User: The target is a plasmid stabilization system protein from Pedobacter: MEYDAVFSSHVKDELQESYDWYEGKQLGLGERFLTIIERAVSTICRHPAAFSIKLNKFREYPVPKFLYVIIYEIVPDKGGVYILHVFNTYLNPKKK

The starting binder is a nanobody: EVQLVESGGGLVQAGGSLRLSCVASGIRGSRFRMAWYRQPPGNERDWVATIILVVTRYADSVKGRFTVSRDNAKNTLYLQMNSLEPEDTATYYCWDLDNDIWGQGTLVTVSS

Modelled complex:
Amino acid sequence: MEYDAVFSSHVKDELQESYDWYEGKQLGLGERFLTIIERAVSTICRHPAAFSIKLNKFREYPVPKFLYVIIYEIVPDKGGVYILHVFNTYLNPKKK
Amino acid sequence: EVQLVESGGGLVQAGGSLRLSCVASGIRGSRFRMAWYRQPPGNERDWVATIILVVTRYADSVKGRFTVSRDNAKNTLYLQMNSLEPEDTATYYCWDLDNDIWGQGTLVTVSS
């Protein structure tokens, strides 16, 4: 059973800023970044519990190649995954 | 079968607003990359806006006036068009870039 992802407005802003930053560094890099994020979210939605080590409310998904972490929670009642944050661990190592 | 159906077009006076809808039917799933294009009469299709996941981009000619959004629960992509100008007159199409599927279009006419 595949879950549906819901993105917070905060995450939408985080992704917009990251996209703009990467695209400013190299044309096409922002789209490559978003493609990797989409794949990670799709994997989470297909197997939400597989990444919840202790069935915690909050889980971390390390995004390959971009040093990002996706913080999410599973909402079983609605068959949904709530994407709470997408952090760049290189730029903000101390904020979480 | 996947289909995209645009609606919300019509005749509007310059300075007015319209909201276009693009409803997807047929297959569940992520429509990760979606876009709006428009075709002015007698011209080629021009890019208007793109949404990738939740990130949006706009053509310079519409930036600040048009806003793309989506409602995943309704499988609907929206284009809010404000401060319309006669140059915005065109048939507007939505495009699912991941599946290479176009809608049939909805006509917007902006009168002076």

Where do they meet?

Model: On a mostly helical face of the target. The binder's CDR2 covers a hydrophobic patch around target Phe7, Leu15, Leu34 and Ile37, while CDR1 reaches the nearby target residues Glu31 and Glu38. Numbering is sequential along each chain, not by an antibody scheme. All structures here are computed, so every effect on binding is a prediction rather than a measurement.

User: What does p.Arg28Thr + p.Phe32Leu + p.Ile52Val do to the binder? In CDR1, Arg28 has no stable partner and Phe32 rests on target Leu34, Thr35 and Glu38. In CDR2, Ile52 touches target Glu31 and Leu34.

Model: It is expected to hurt. No reliable binding arrangement emerges, so lost packing from the smaller side chains is only a guess.

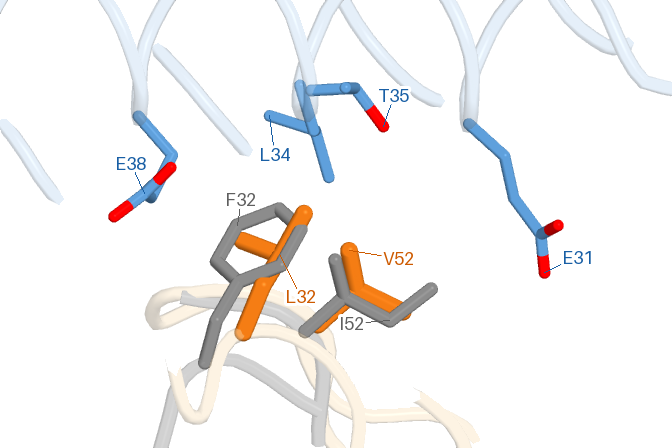
Binder p.Phe32Leu + p.Ile52Val near target Glu31, Leu34, Thr35 and Glu38, with old side chains gray, new ones orange and target residues blue. These views use one predicted model apiece and draw its polar contacts as dashes; some don't hold up in repeat predictions, and the text doesn't count them.

User: And p.Leu53Val + p.Val55Ile in CDR2? Leu53 lies against target Phe7, Ile37 and Glu38, and Val55 against target Leu15, Gln16, Tyr19 and Leu34.

Model: The modelled interaction gets much weaker, and the binder cannot be placed with confidence. Both mutations preserve hydrophobicity, which suggests that shape matters too.

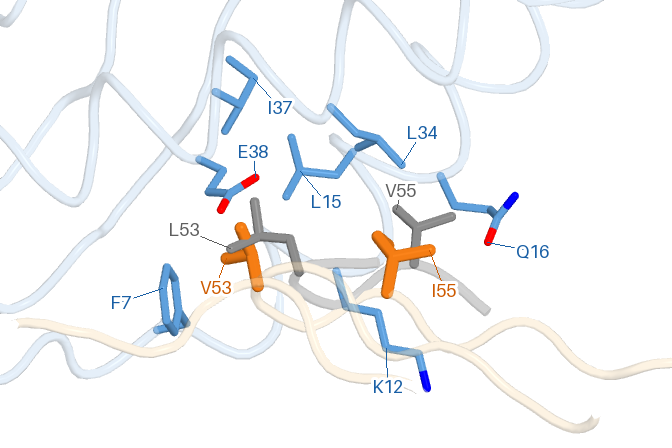
Binder p.Leu53Val + p.Val55Ile beside target Phe7, Leu15, Leu34 and Ile37.

User: What about p.Ile52Tyr + p.Leu53Ile? Ile52 meets target Glu31 and Leu34, while Leu53 meets target Phe7, Ile37 and Glu38.

Model: Predicted binding is about unchanged, so the start remains the running best. The binder shifts, with Ile53 keeping the same partners and Tyr52 touching target Leu34 and hydrogen-bonding to target Thr35 and Glu38. Those bonds may be offset as binder Phe32 leaves target Leu34 and Thr35, and binder Asp98 approaches the similarly charged target Glu38.

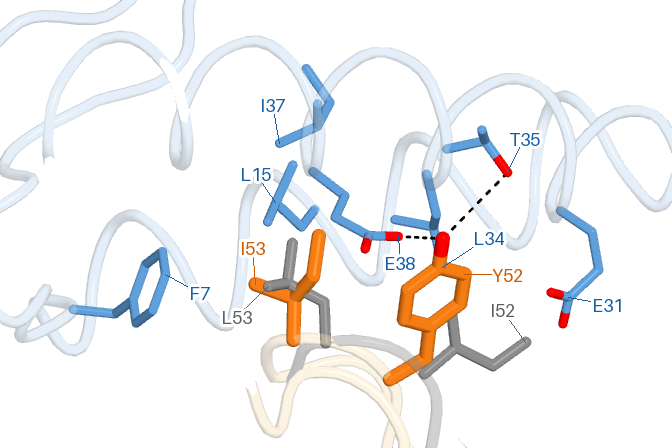
Binder p.Ile52Tyr + p.Leu53Ile with target Phe7, Leu34, Thr35 and Glu38.

User: How does p.Phe32Leu + p.Val55Ile fare? Phe32 covers target Leu34, Thr35 and Glu38; Val55 covers target Leu15, Gln16, Tyr19 and Leu34.

Model: This pair is expected to hurt badly. Without a dependable model of the complex, contacts cannot explain why.

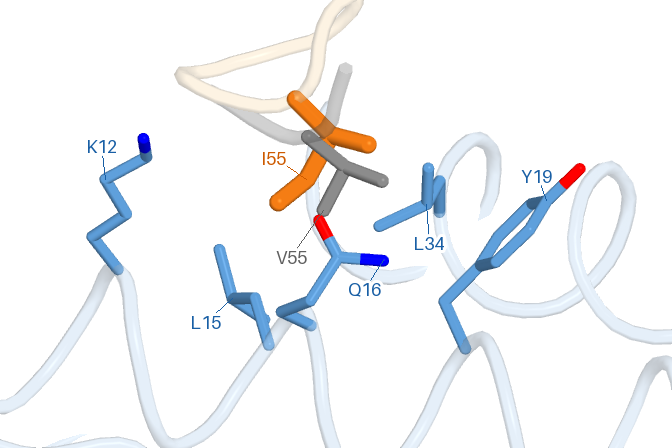
Binder p.Val55Ile among target Leu15, Gln16, Tyr19 and Leu34.

User: Suppose the design is p.Arg28Thr + p.Val55Ile, changing the unengaged Arg28 along with that same valine by target Leu15.

Model: The modelled interaction gets weaker, with no trustworthy placement. Isoleucine's extra carbon may fit poorly in the starting arrangement, but the mutation is not isolated.

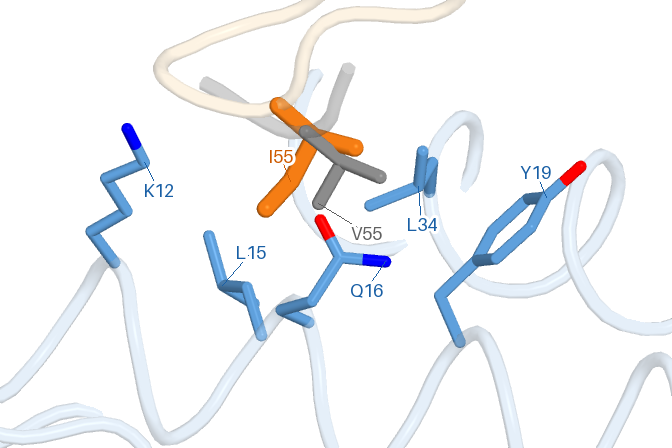
Binder p.Val55Ile near target Lys12, Leu15, Gln16 and Tyr19.

User: What happens with p.Leu53Arg + p.Val55Thr, where the old residues sit on target Phe7 and Leu15, respectively, and their neighbors?

Model: It is expected to hurt a great deal. The geometry is uncertain, but putting a charge and a hydroxyl against a hydrophobic patch probably costs favorable interactions with water.

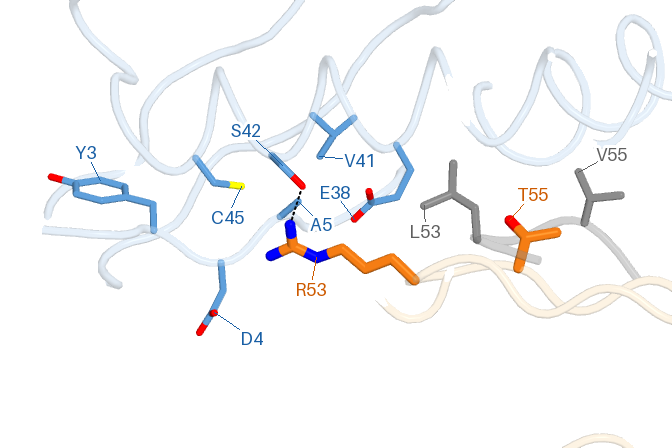
Binder p.Leu53Arg + p.Val55Thr with target Tyr3, Asp4, Glu38 and Val41.

User: And p.Val55Tyr + p.Arg57Phe? Both old CDR2 residues touch target Tyr19, with Val55 also reaching target Leu15, Gln16 and Leu34.

Model: A far weaker modelled interaction results, without a convincing bound position. Tyrosine may be too bulky for the valine's space, and phenylalanine lacks arginine's charge and hydrogen-bond donors.

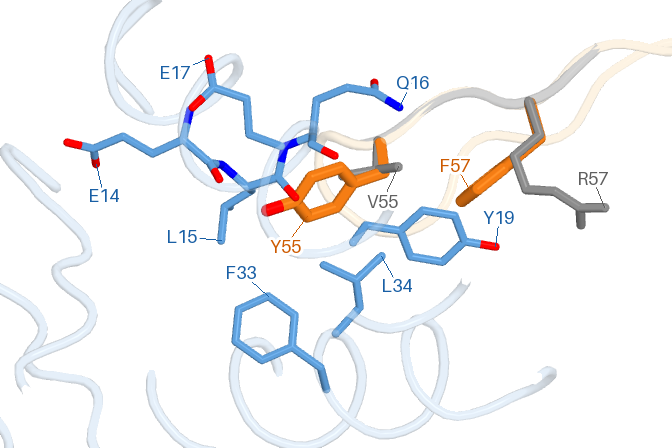
Binder p.Val55Tyr + p.Arg57Phe laid onto the earlier design's pose, near target Leu15, Gln16, Tyr19 and Leu34.

User: What of p.Arg28Leu + p.Arg57Gly? Arg28 makes no lasting contact, and Arg57 leans on target Tyr19.

Model: These mutations are expected to hurt. The new contacts are unresolved, though glycine has no side chain to lay against the ring and could loosen the loop.

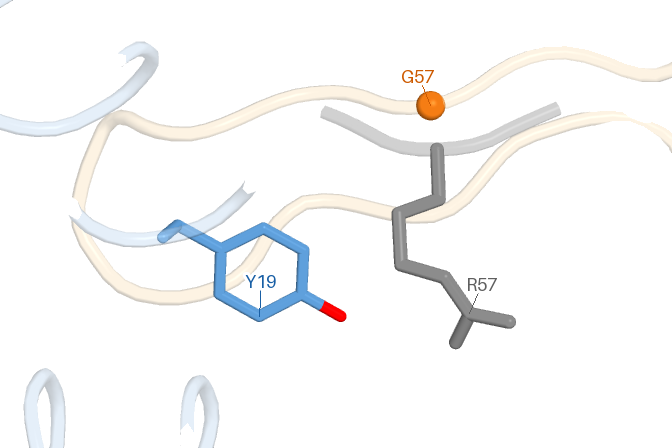
Binder p.Arg57Gly beside target Tyr19.

User: Consider p.Arg33Gln + p.Ile52Pro + p.Thr56Ile. Arg33 in CDR1 forms a salt bridge with target Glu31, Ile52 touches target Glu31 and Leu34, and Thr56 has a backbone hydrogen bond to target Gln16.

Model: The modelled interaction becomes much weaker, and no clear docking emerges. Glutamine cannot keep the salt bridge and proline may distort CDR2, but their effects cannot be separated.

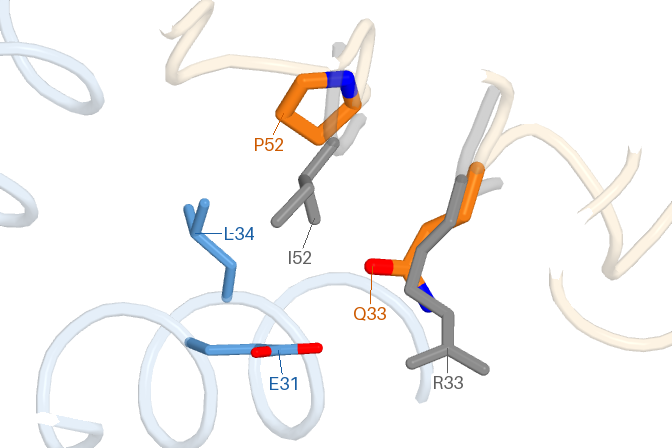
Binder p.Arg33Gln + p.Ile52Pro overlaid on the earlier design's pose, with target Glu31 and Leu34.

User: How about p.Val55Thr + p.Arg57Gln, at the two positions touching target Tyr19?

Model: That is expected to hurt severely, again leaving the placement uncertain. Threonine is close to valine in size, so its polarity may be the trouble, as may the loss of arginine.

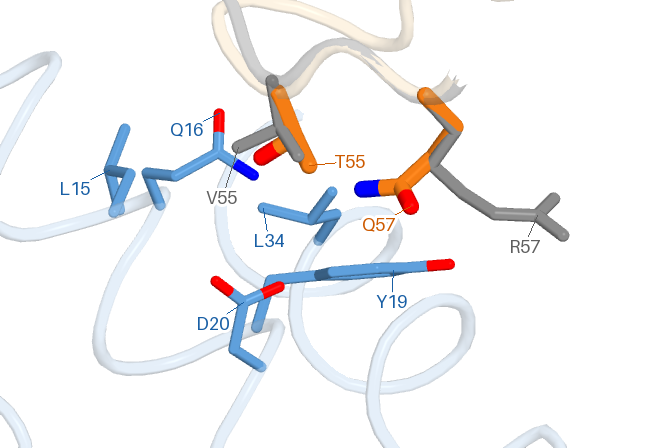
Binder p.Val55Thr + p.Arg57Gln superimposed on the earlier design's pose, near target Leu15, Tyr19 and Leu34.

User: What follows from p.Arg28Ile + p.Phe32His? Arg28 has no regular partner, while Phe32 contacts target Leu34, Thr35 and Glu38.

Model: The modelled interaction weakens. Neither new residue holds a contact, and binder Arg33 loses its salt bridge to target Glu31. Binder Arg31 picks up target Glu2, Val41 and Ser42, apparently too little compensation. Histidine may be too polar to replace phenylalanine here.

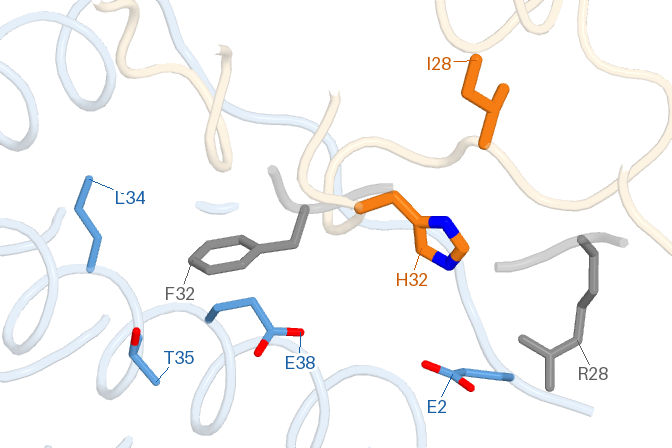
Binder p.Arg28Ile + p.Phe32His with target Glu2, Leu34, Thr35 and Glu38.

User: And p.Thr56Glu + p.Leu97Arg? Thr56 has its backbone bond to target Gln16, and Leu97 in CDR3 has no consistent contact.

Model: This design is expected to help and becomes the running best, so both mutations carry forward. Glu56 keeps the backbone bond, and Arg97 forms a salt bridge with target Glu31. That charge pair is a plausible reason, though neither mutation appears alone.

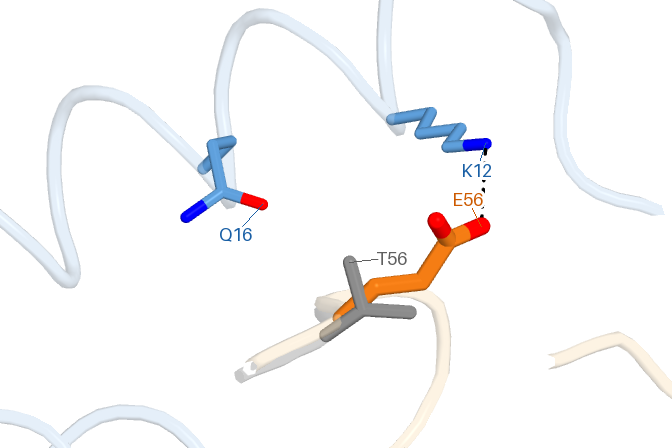
Binder p.Thr56Glu beside target Lys12 and Gln16.

User: On that background, what does p.Phe32Leu + p.Ile52Val + p.Leu53Thr do? Phe32 and Ile52 share target Leu34, and Leu53 now touches target Phe7, Leu15 and Ile37.

Model: The modelled interaction gets weaker than in the running best. The binder shifts, putting Leu32 on target Glu38, Val41 and Ser42, and Val52 on target Leu34 and Glu38. Thr53 retains only target Phe7, and binder Arg97 loses its salt bridge. Poorer coverage of the hydrophobic patch is a likely cost.

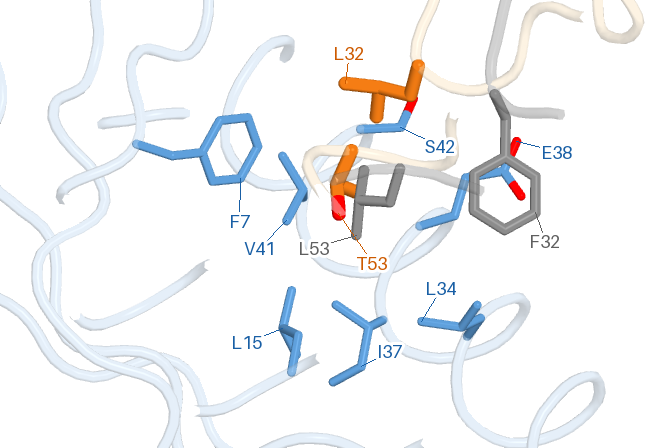
Binder p.Phe32Leu + p.Leu53Thr among target Phe7, Leu15, Ile37 and Val41.

User: What about p.Phe32Leu + p.Val55Ile + p.Asp98Arg? Phe32 lies on target Leu34, Thr35 and Glu38, Val55 lies on target Leu15, Gln16, Tyr19 and Leu34, and Asp98 in CDR3 lacks a steady partner.

Model: The modelled interaction gets stronger, and all three join the running best. In a shifted pose, Leu32 meets target Glu38, Val41 and Ser42, while Ile55 keeps the valine's partners except target Tyr19. Arg98 forms a salt bridge with target Glu2, although it also nears the positive target Arg46. Binder Gly29, Ser30 and Arg33 gain hydrogen bonds to target Asp4, Ala5 and Thr35, respectively, while binder Arg97 loses target Glu31.

The same mutations at 32 and 55 are expected to hurt the starting design badly, so their fit probably depends on the surrounding residues and the pose.

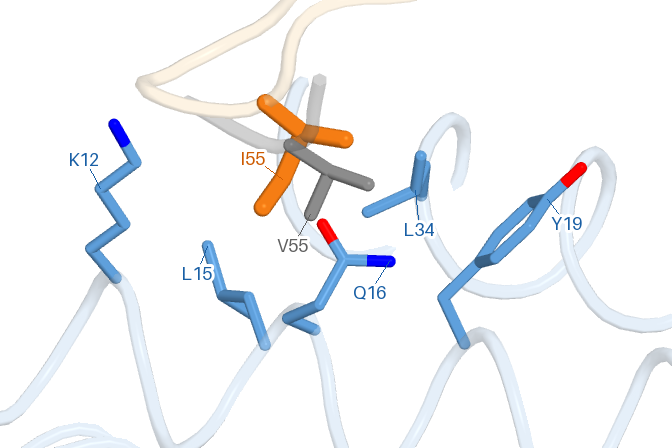
Binder p.Val55Ile with target Leu15, Gln16, Tyr19 and Leu34.

User: How does p.Arg28Asp + p.Ile52Leu + p.Arg97Phe compare? Arg28 now rests on target Met1, Ile52 touches target Leu34 and Glu38, and Arg97 just grazes that glutamate.

Model: It is expected to hurt greatly. Leu52 keeps the same partners, Asp28 only brushes target Glu2, and Phe97 finds no stable contact. Binder Gly29 loses its bond to target Asp4, and binder Val54 leaves target Val11. Removing two positive charges and adding a negative one probably suits this acidic surface poorly.

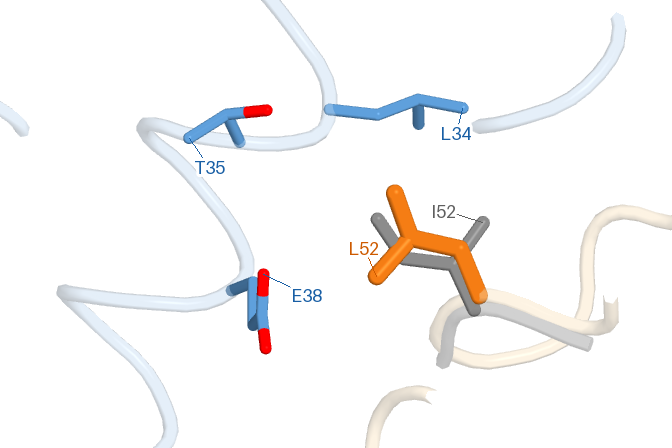
Binder p.Ile52Leu near target Leu34, Thr35 and Glu38.

User: And p.Ser30Pro + p.Leu53Val? Ser30 in CDR1 touches and hydrogen-bonds to target Asp4 and Ala5. Leu53 contacts target Phe7, Leu15, Ile37, Glu38 and Val41.

Model: Together they are expected to help, giving a new running best. Pro30 settles against target Glu2 and Cys45, and Val53 keeps the leucine's partners except target Val41. The hydrogen bonds from binder positions 29 and 30 disappear, so contacts alone do not explain the gain. Proline may stiffen CDR1 in a useful shape.

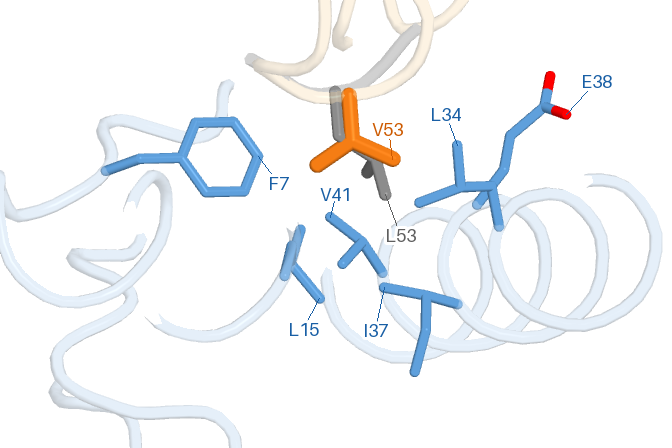
Binder p.Leu53Val among target Phe7, Leu15, Ile37 and Val41.

User: Which design is best overall?

Model: It is the one with this sequence: EVQLVESGGGLVQAGGSLRLSCVASGIRGPRLRMAWYRQPPGNERDWVATIIVVIERYADSVKGRFTVSRDNAKNTLYLQMNSLEPEDTATYYCWDRRNDIWGQGTLVTVSS

It carries p.Ser30Pro + p.Phe32Leu + p.Leu53Val + p.Val55Ile + p.Thr56Glu + p.Leu97Arg + p.Asp98Arg. Its modelled interaction is far stronger than the starting design's, with moderate confidence in the predicted interface.

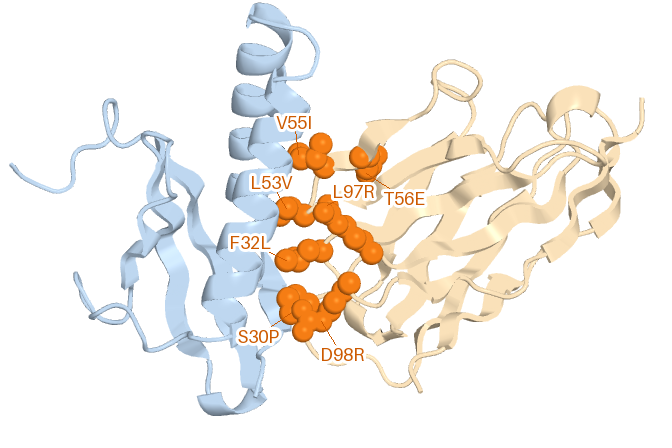
The whole final complex, with the target pale blue, the binder pale orange and side chains that differ from the start as orange spheres.

User: What does this target want from a binder?

Model: The predictions favor an aliphatic core in CDR2: Ile52 on target Leu34, Val53 on target Phe7, Leu15 and Ile37, Val54 on target Phe7 and Val11, and Ile55 on target Leu15 and Leu34. In CDR1, Leu32 and Pro30 extend the packing to target Val41 and Cys45.

Around that core, they favor complementary charges. Binder Arg33, Arg57 and Arg98 pair with target Glu38, Glu31 and Glu2, respectively, and binder Glu56 with target Lys12. Binder Arg97 ends up near target Arg39, so its continued value is uncertain.

They disfavor designs with polar residues at binder positions 32, 53 or 55, a bulky ring at 55, or the loss of Arg33 or Arg57. These lessons come from combined mutations, and even conservative swaps need judging in the design that will carry them.